# Side-chain requirements for a minibinder against a plasmid stabilisation protein

A binder for this site must cover nonpolar side chains that lie among charged groups and exposed backbone, and any polar group it buries needs a partner to replace the water it loses. The target is a plasmid stabilisation system family protein from the Rhizobium/Agrobacterium group, and the binder is a helical miniprotein of 69 residues. All structures and binding effects described here are predicted by computation rather than measured in a laboratory.

Target sequence: MRVIISRSAAAYLRNEVRYLKSRSPAAAIRFTEAVAEARRNLEIFPDIGQENNDLPVAGCKTWVFGDYLMDYMRKVDVIEIVAVRHGRMRPLVPDQEPDRDFE

Starting binder sequence: MTELQKAIKEILAIAKKYIEEGKENTPEGAAWQQKFLYFYDKAIEEFGKPLPLSEEEKETVEKIKRLMQ

In silico complex, binder last:
């Protein structure tokens, strides 16, 4: 399955890499690798994400990778990544390591 | 107005609310802006013309474009 990153999601990813790189180059590398792995997972398993009903259109799914969520449109011949965001599933209790957002 | 155009305006209103409340840089606010731009671009591709927007809506769209640059 072909995976396309939308222009707006690509802008977010570039800005996030820039932010992470200013804090920790190693974290920026790990984030870039995590995004590449998430993209490969969607290429192989296009329906792996959970159905996302936040949008008033059908076919949106959400895939969790690390501390991030990736919203995508599952179309017939293509996946289009619509948005990337930092997840609300950030642990509040275990390990209280706020500088560990790199993963 | 098509169902898609209606949905896109609904998404714009949500993104606008985040911007008005100063929450445009939160994870949710940034995600709604991304979602808006995705569907905005798709509508232009599909219909060959801009989404019909009020002047206020157009100002919001330009702000979103600047924030996402």
């Amino acid at each position: 399955m072909r995976v396309i990153i939308s222009r707006s999601a690509a802008a977010y990813l570039r800005n996030e890499v820039r932010y992470l790189k200013s804090r920790s180059p190693a974290a920026a590398i790990r984030f870039t690798e995590a995004v590449a792995e998430a993209r490969r997972n969607l290429e192989i398993f296009p329906d792996i994400g959970q159905e996302n009903n936040d949008l008033p259109v059908a076919g949106c799914k959400t895939w969790v990778f690390g501390d991030y969520l990736m919203d995508y449109m599952r179309k017939v011949d293509v996946i289009e990544i619509v948005a990337v965001r930092h997840g609300r599933m950030r642990p509040l209790v275990p390990d209280q390591e706020p500088d560990r957002d790199f993963e | 107005m098509t169902e898609l155009q209606k949905a896109i305006k609904e998404i714009l209103a949500i993104a606008k609310k985040y911007i008005e409340e100063g929450k445009e840089n939160t994870p949710e606010g940034a995600a709604w802006q991304q979602k808006f731009l995705y569907f905005y671009d798709k509508a232009i591709e599909e219909f060959g013309k801009p989404l019909p927007l009020s002047e206020e809506e157009k100002e919001t769209v330009e702000k979103i474009k600047r924030l996402m640059q």

In the starting model, the binder's second helix lies across the target's strands, between a helix bearing target Arg7, Ser8 and Tyr12 and a loop bearing target Leu55, Pro56 and Val57. The binder's first helix also meets that loop. Each step changes binder residues in the parent, meaning the best design so far, and the changes are carried forward only if the variant is predicted to bind better.

Step 1. Leu4→Phe + Gln34→Arg + Phe39→Asp. Leu4 has no steady target contact, Gln34 hydrogen-bonds to target Ser8 and the Val84 backbone, and Phe39 rests on target Leu55, Val57 and Met73. Judged against the parent, the combination confers greatly diminished predicted binding. No reliable bound arrangement emerges. Arginine may crowd the glutamine's site, and aspartate probably suits a nonpolar patch poorly, but their effects cannot be separated.

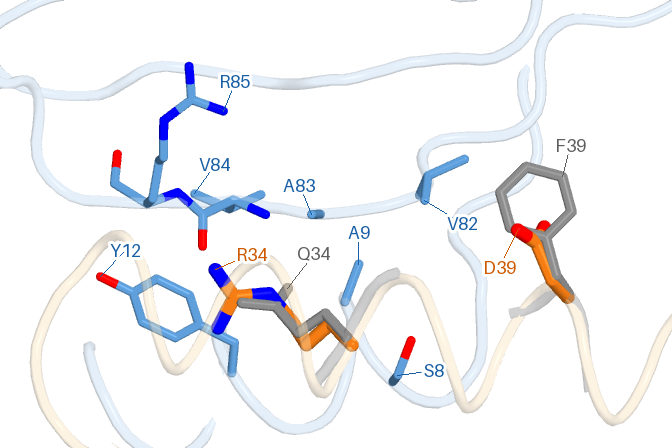
Gln34→Arg + Phe39→Asp with target Ser8, Tyr12 and Val82 to Arg85, showing old side chains in gray, new ones in orange and target residues in blue. In every panel, a dashed line is a polar contact in that particular model; some don't hold up in repeat predictions, and the text doesn't count them.

Step 2. Leu4→Ile + Ile11→Arg + Asp41→Glu. Leu4 lacks a target partner, Ile11 lies against target Leu55 and Pro56, and Asp41 forms a salt bridge with target Arg7. In predicted binding, the variant is severely impaired. Its position on the target is uncertain. Two of the changes conserve their chemistry, so suspicion falls on Arg11, which would bring a charge to the nonpolar loop.

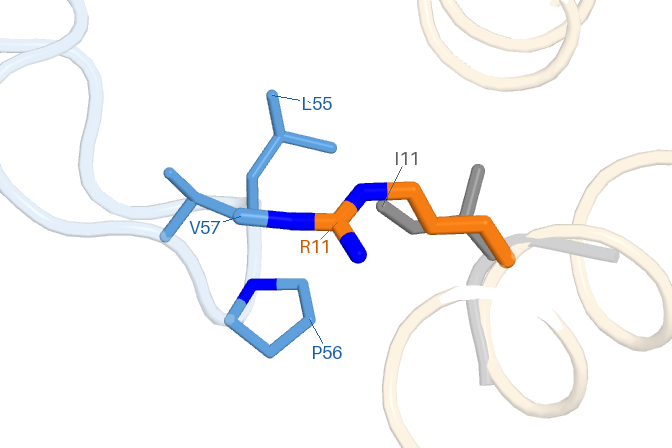
Ile11→Arg with target Leu55, Pro56 and Val57.

Step 3. Pro27→Leu + Leu37→Val + Asp41→Thr. The original residues, all in the second helix, meet target His86, Ser8 and Arg7 respectively. In essence, these changes push predicted binding sharply downward. The new contacts cannot be assigned. Threonine cannot keep the salt bridge, and two β-branched side chains, which helices generally disfavor, may unsettle the main binding helix.

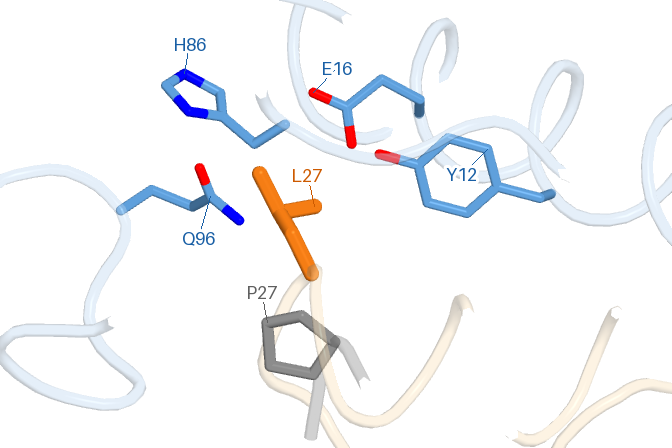
Pro27→Leu with target Tyr12, Glu16, His86 and Gln96.

Step 4. Glu28→Asp + Gln34→His. Glu28 makes no lasting contact, whereas Gln34, besides its hydrogen bonds, fits against target Ser8, Tyr12 and Ala83. Relative to the parent, the pair confers much weaker computed binding. The complex is not modelled with confidence. Histidine can form hydrogen bonds, but its rigid ring probably cannot place them where the glutamine amide does.

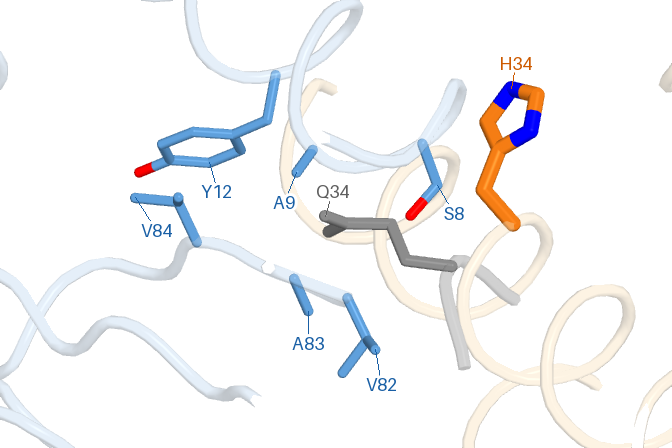
Gln34→His with target Ser8, Tyr12, Ala83 and Val84.

Step 5. Glu10→Tyr + Glu28→Tyr + Gln34→Ser. Glu10 touches target Pro56, Glu28 has no regular partner, and Gln34 spans target Ser8 and Val84. The variant's expected binding is heavily impaired. No dependable placement is found. Serine is polar but plausibly too short to reach the target strand, although the tyrosines may share responsibility.

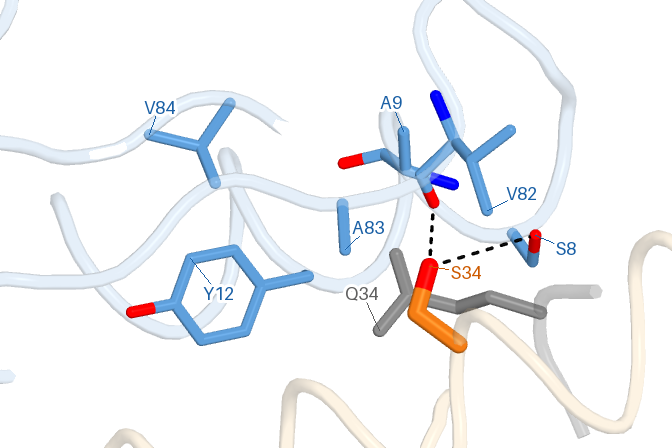
Gln34→Ser with target Ser8, Tyr12, Ala83 and Val84.

Step 6. Leu4→Asn + Trp32→Tyr. Leu4 does not steadily engage the target, while Trp32 covers target Asp54 and Leu55. Overall, the pair drives modelled binding far downward. The binder has no well-defined position. A smaller ring may cover the loop less well, and a polar residue at position 4 may disturb the binder's own packing.

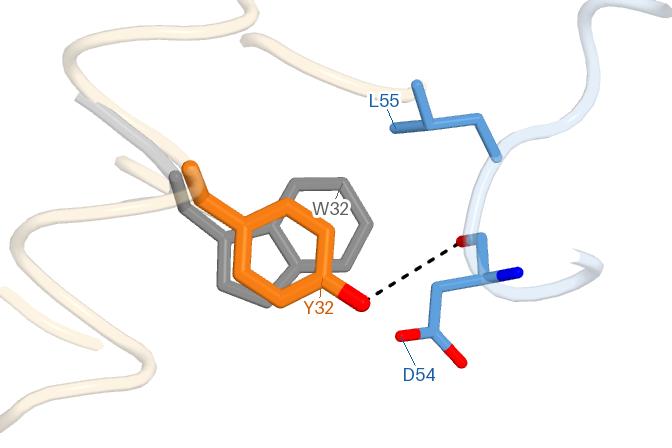
Trp32→Tyr with target Asp54 and Leu55.

Step 7. Trp32→Tyr + Phe39→His. Both original rings touch target Leu55, with Trp32 also reaching target Asp54, and Phe39 target Val57 and Met73. Compared with the parent, these changes confer greatly reduced predicted binding. Tyr32 retains only target Leu55 and His39 only target Val57, while binder Gln69 gains a backbone hydrogen bond to target Asn15. That bond apparently cannot make up for the thinner nonpolar packing.

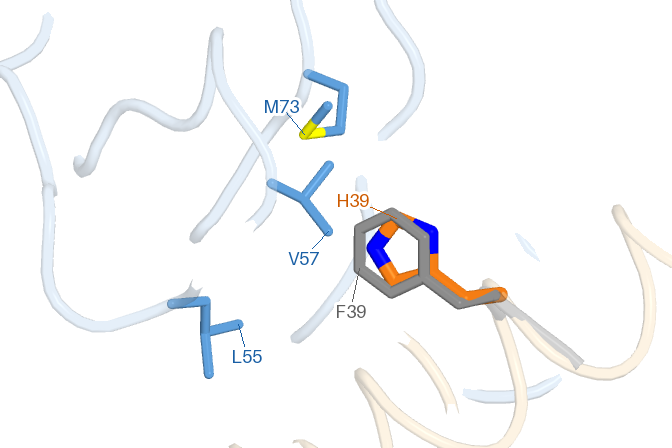
Phe39→His with target Leu55, Val57 and Met73.

Step 8. Gln34→Thr + Met68→Phe. Gln34 bonds to the backbone of target Val84, and Met68, in the third helix, grazes target Ser8 and Ala11. In computed binding, the variant is badly impaired. It yields no trustworthy interface. Short, branched threonine probably misses the backbone bond, and phenylalanine could crowd the target helix.

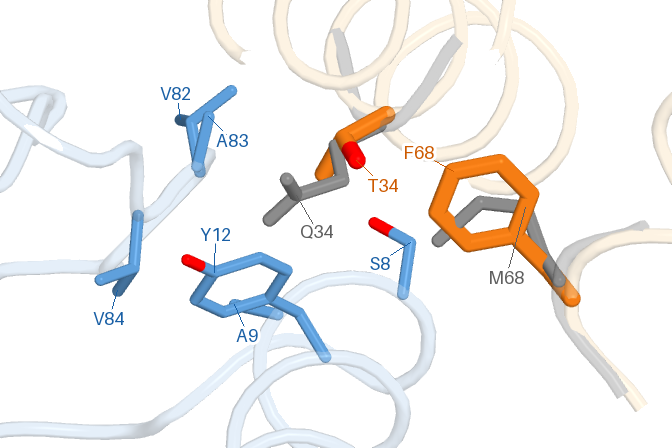
Gln34→Thr + Met68→Phe with target Ser8, Tyr12, Ala83 and Val84.

Step 9. Ala30→Lys + Asp41→Glu. Ala30 has no persistent contact, and Asp41 pairs with target Arg7. Taken together, the changes push predicted binding upward, and the variant becomes the parent. Lys30 brushes target Tyr12, Glu41 only lightly touches target Arg7, and binder Lys35 no longer sits close to the like charge of target Arg85. Relief of that repulsion may help, as may glutamate's greater helix preference, but such light contacts do not fully explain the gain.

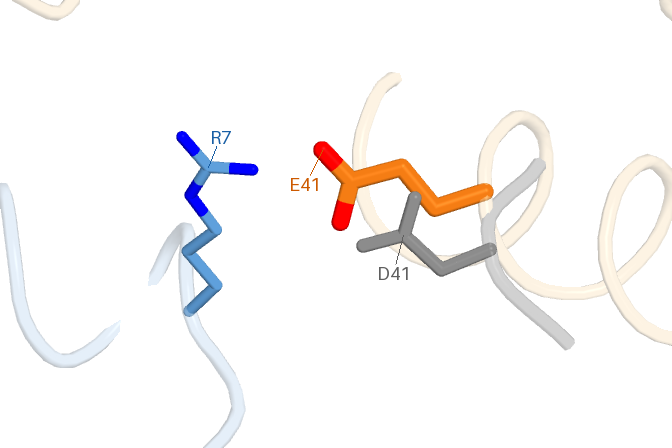
Asp41→Glu with target Arg7.

Step 10. Lys23→Trp + Ala31→Ile. Lys23 lies in a binder loop without a steady target partner, and Ala31 sits against target Arg85. Judged against the parent, the pair confers much poorer modelled binding. The binder cannot be placed reliably. Isoleucine may be too bulky where the helix approaches the target, though an effect of the tryptophan cannot be excluded.

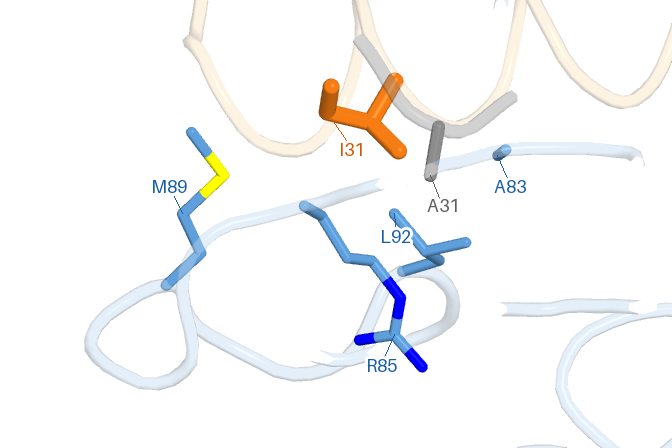
Ala31→Ile with target Ala83, Arg85, Met89 and Leu92.

Step 11. Lys23→Arg + Pro27→Ala. Lys23 makes no regular contact, and Pro27, early in the second helix, rests on target His86. As for predicted binding, the variant is impaired. Arg23 finds no partner and Ala27 keeps the histidine contact, but binder Lys35 again approaches target Arg85. Proline may help set the position of the helix, so that replacing it lets the repulsion return.

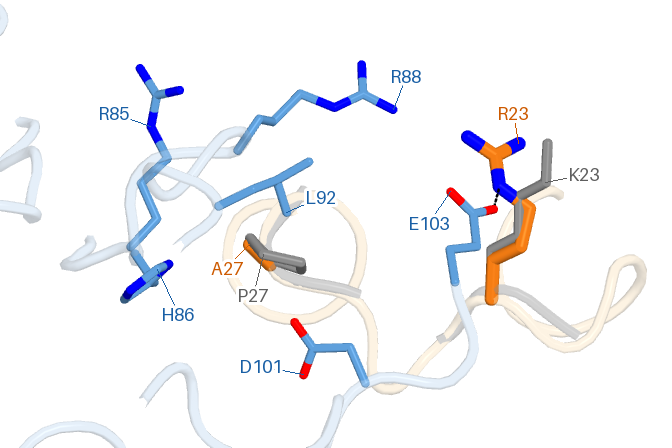
Lys23→Arg + Pro27→Ala with target Arg85, His86, Arg88 and Asp101.

Step 12. Trp32→Lys + Gln34→Leu. Trp32 lies on the target loop at Leu55, and Gln34 hydrogen-bonds to target Ser8 and Val84. In short, the pair sends expected binding steeply downward. No credible bound geometry results. Leucine approximates glutamine in size but has no side-chain hydrogen-bonding group, and lysine lacks the broad face of tryptophan, so either could be responsible.

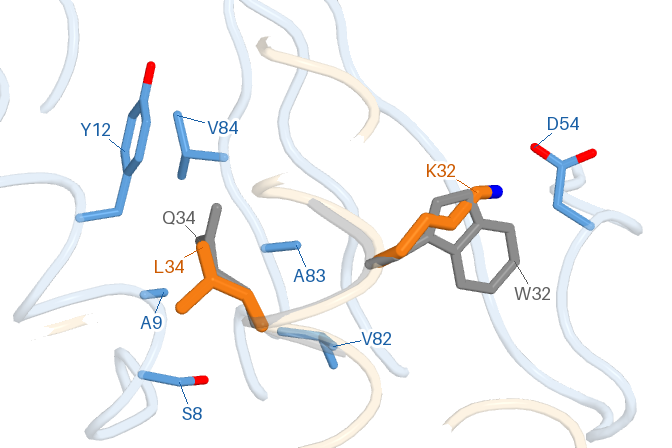
Trp32→Lys + Gln34→Leu with target Ser8, Tyr12, Asp54 and Val84.

Step 13. Lys35→Gln + Glu41→Gln + Glu46→Asn. Lys35 forms a salt bridge with target Asp71 and lies across target Leu55, Val82 and Ala83; Glu41 skims target Arg7, and Glu46 has no steady partner. Against the parent, the set confers strongly diminished computed binding. Its contacts remain undetermined. Gln35 may be too short to cover the nonpolar residues and still reach the aspartate, while Gln41 gives up the charge attraction to the arginine.

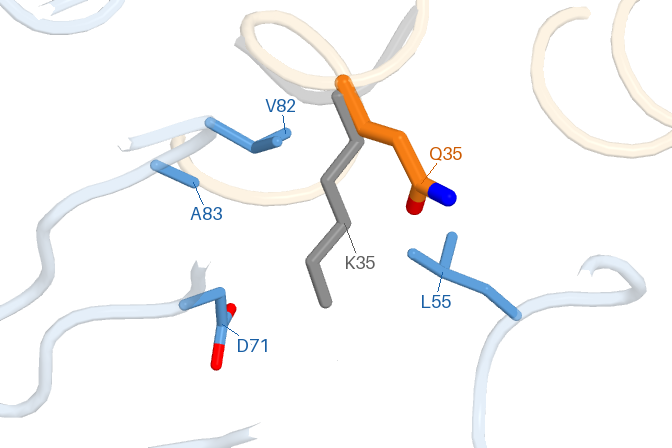
Lys35→Gln with target Leu55, Asp71, Val82 and Ala83.

Step 14. Lys35→Arg + Lys63→Glu. Lys35 pairs with target Asp71 amid nonpolar neighbors, while Lys63, in the third helix, makes no lasting contact. In modelled binding, the variant is improved, and both changes are carried forward. Arg35 keeps the salt bridge and touches target Leu55 and Val82, although it lies near the like charge of target Arg85. Binder Phe39 loses target Leu55, and binder Lys42 is no longer close to target Lys75. The guanidinium group may engage the aspartate better, but the contacts are mixed and neither change is tested alone.

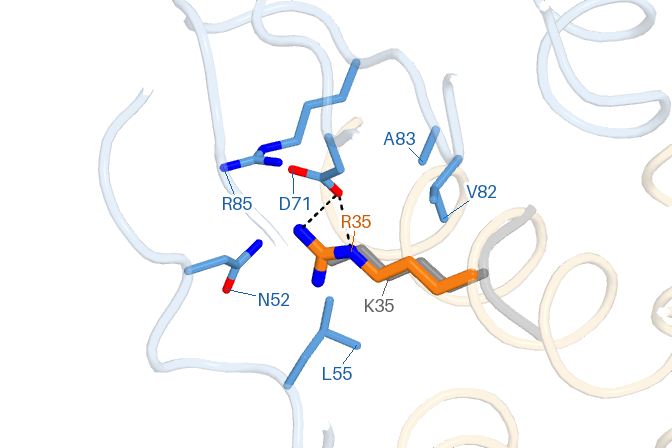
Lys35→Arg with target Leu55, Asp71, Val82 and Arg85.

Step 15. Phe39→Gln + Glu41→Ala. In the current parent, Phe39 covers target Val57 and Met73, and Glu41 forms a salt bridge with target Arg7. Essentially, the pair pushes predicted binding far downward. The model settles on no convincing complex. Removing both a nonpolar anchor and a charge pair probably leaves this end of the helix poorly held.

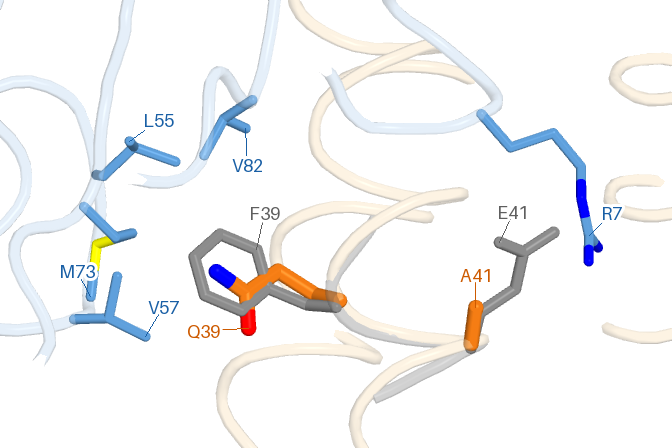
Phe39→Gln + Glu41→Ala with target Arg7, Leu55, Val57 and Met73.

Step 16. Lys30→Ile + Leu37→Asn + Tyr38→Asn. Lys30 now rests on target Tyr12 and Leu37 on target Ser8, while Tyr38 contacts target Ser6, Met73 and Val82 and hydrogen-bonds to target Glu80. Relative to the parent, these changes confer greatly diminished expected binding. No secure placement emerges. Losing Tyr38 is a plausible main cause, since asparagine has neither its surface nor its reach, but that change is not isolated.

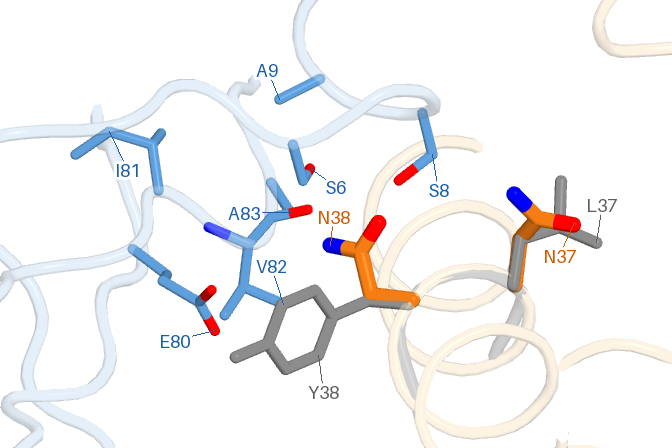
Leu37→Asn + Tyr38→Asn with target Ser6, Ser8, Glu80 and Val82.

Step 17. Gln34→Asn + Leu37→Tyr. Both original residues touch target Ser8, and Gln34 also engages target Tyr12, Ala83 and Val84. The variant's predicted binding is severely impaired. Asn34 touches only target Ala83 and makes neither hydrogen bond, and Tyr37 has no steady contact. Because asparagine keeps the amide but is one methylene shorter, reach seems to matter, although the tyrosine may also displace the helix.

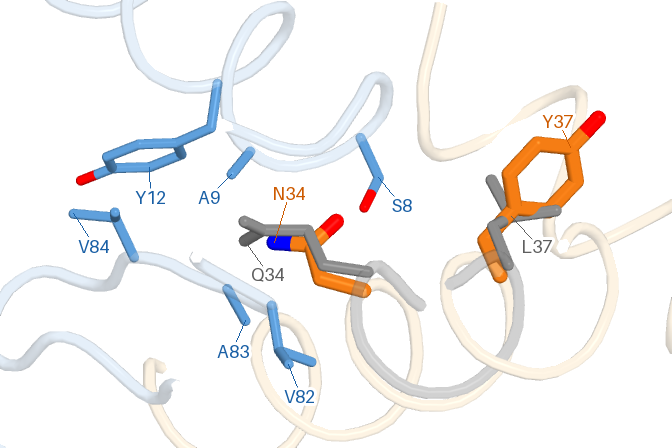
Gln34→Asn + Leu37→Tyr with target Ser8, Tyr12, Ala83 and Val84.

Step 18. Leu4→Phe + Ala7→Gly + Arg35→Tyr. Leu4 has no steady partner, Ala7 touches target Pro56, and Arg35 pairs with target Asp71 close to target Arg85. Altogether, the changes push computed binding upward, and all three are kept. Tyr35 hydrogen-bonds to both of those charged residues and lies against target Leu55, Val82 and Ala83. Phe4 reaches target Val57, Gly7 grazes target Pro56 and Val57, binder Trp32 gains target Pro56, and binder Ile11 loses target Leu55. A hydroxyl that both donates and accepts hydrogen bonds plausibly suits adjacent opposite charges better than a cation does, though the repacked loop contact may also contribute.

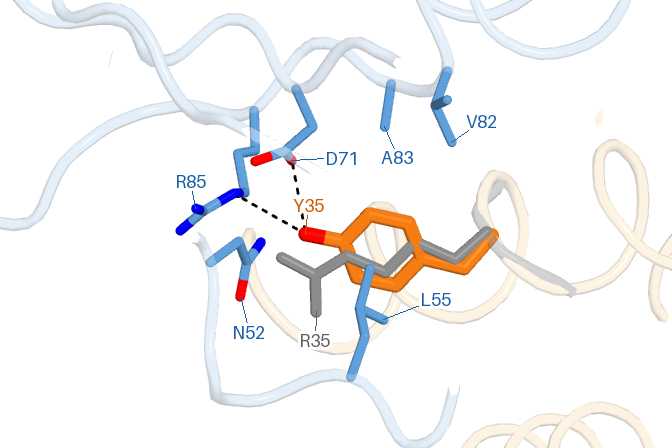
Arg35→Tyr with target Leu55, Asp71, Val82, Ala83 and Arg85.

The design from step 18 is the best overall and is predicted to bind far better than the start, with a confidently modelled interface. It carries Leu4→Phe + Ala7→Gly + Ala30→Lys + Lys35→Tyr + Asp41→Glu + Lys63→Glu.

Final binder sequence: MTEFQKGIKEILAIAKKYIEEGKENTPEGKAWQQYFLYFYEKAIEEFGKPLPLSEEEKETVEEIKRLMQ

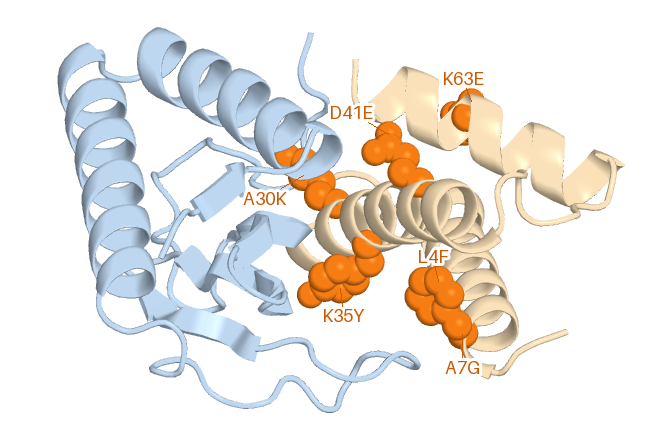
The final complex, with the target in pale blue, the binder in pale orange and side chains that differ from the start as orange spheres.

The predictions favor an interface carried by the binder's second helix, with central side chains that combine packing and hydrogen bonding. These are glutamine at 34, long enough to reach the target Val84 backbone; tyrosine at 35, linking target Asp71 and Arg85; and tyrosine at 38, bonded to target Glu80. For the nonpolar surface of target Leu55, Pro56, Val57 and Met73, they favor large hydrophobic groups, chiefly binder Trp32 and Phe39, supported by Phe4 and Ile11. At the rim, the preferred design pairs binder Glu41 with target Arg7 and binder Lys42 with target Glu80, and it has proline at 27, lysine at 30 and a small residue at 31.

Since every step combines changes, the cautions about single positions remain inferences. The predictions argue against replacing binder Gln34, adding bulk at 31, shrinking the rings at 32 and 38, or putting polar or charged side chains at 11 and 39. At 35 a positive charge appears dispensable, provided the side chain can both cover the nonpolar residues beneath it and reach the charged ones beside them.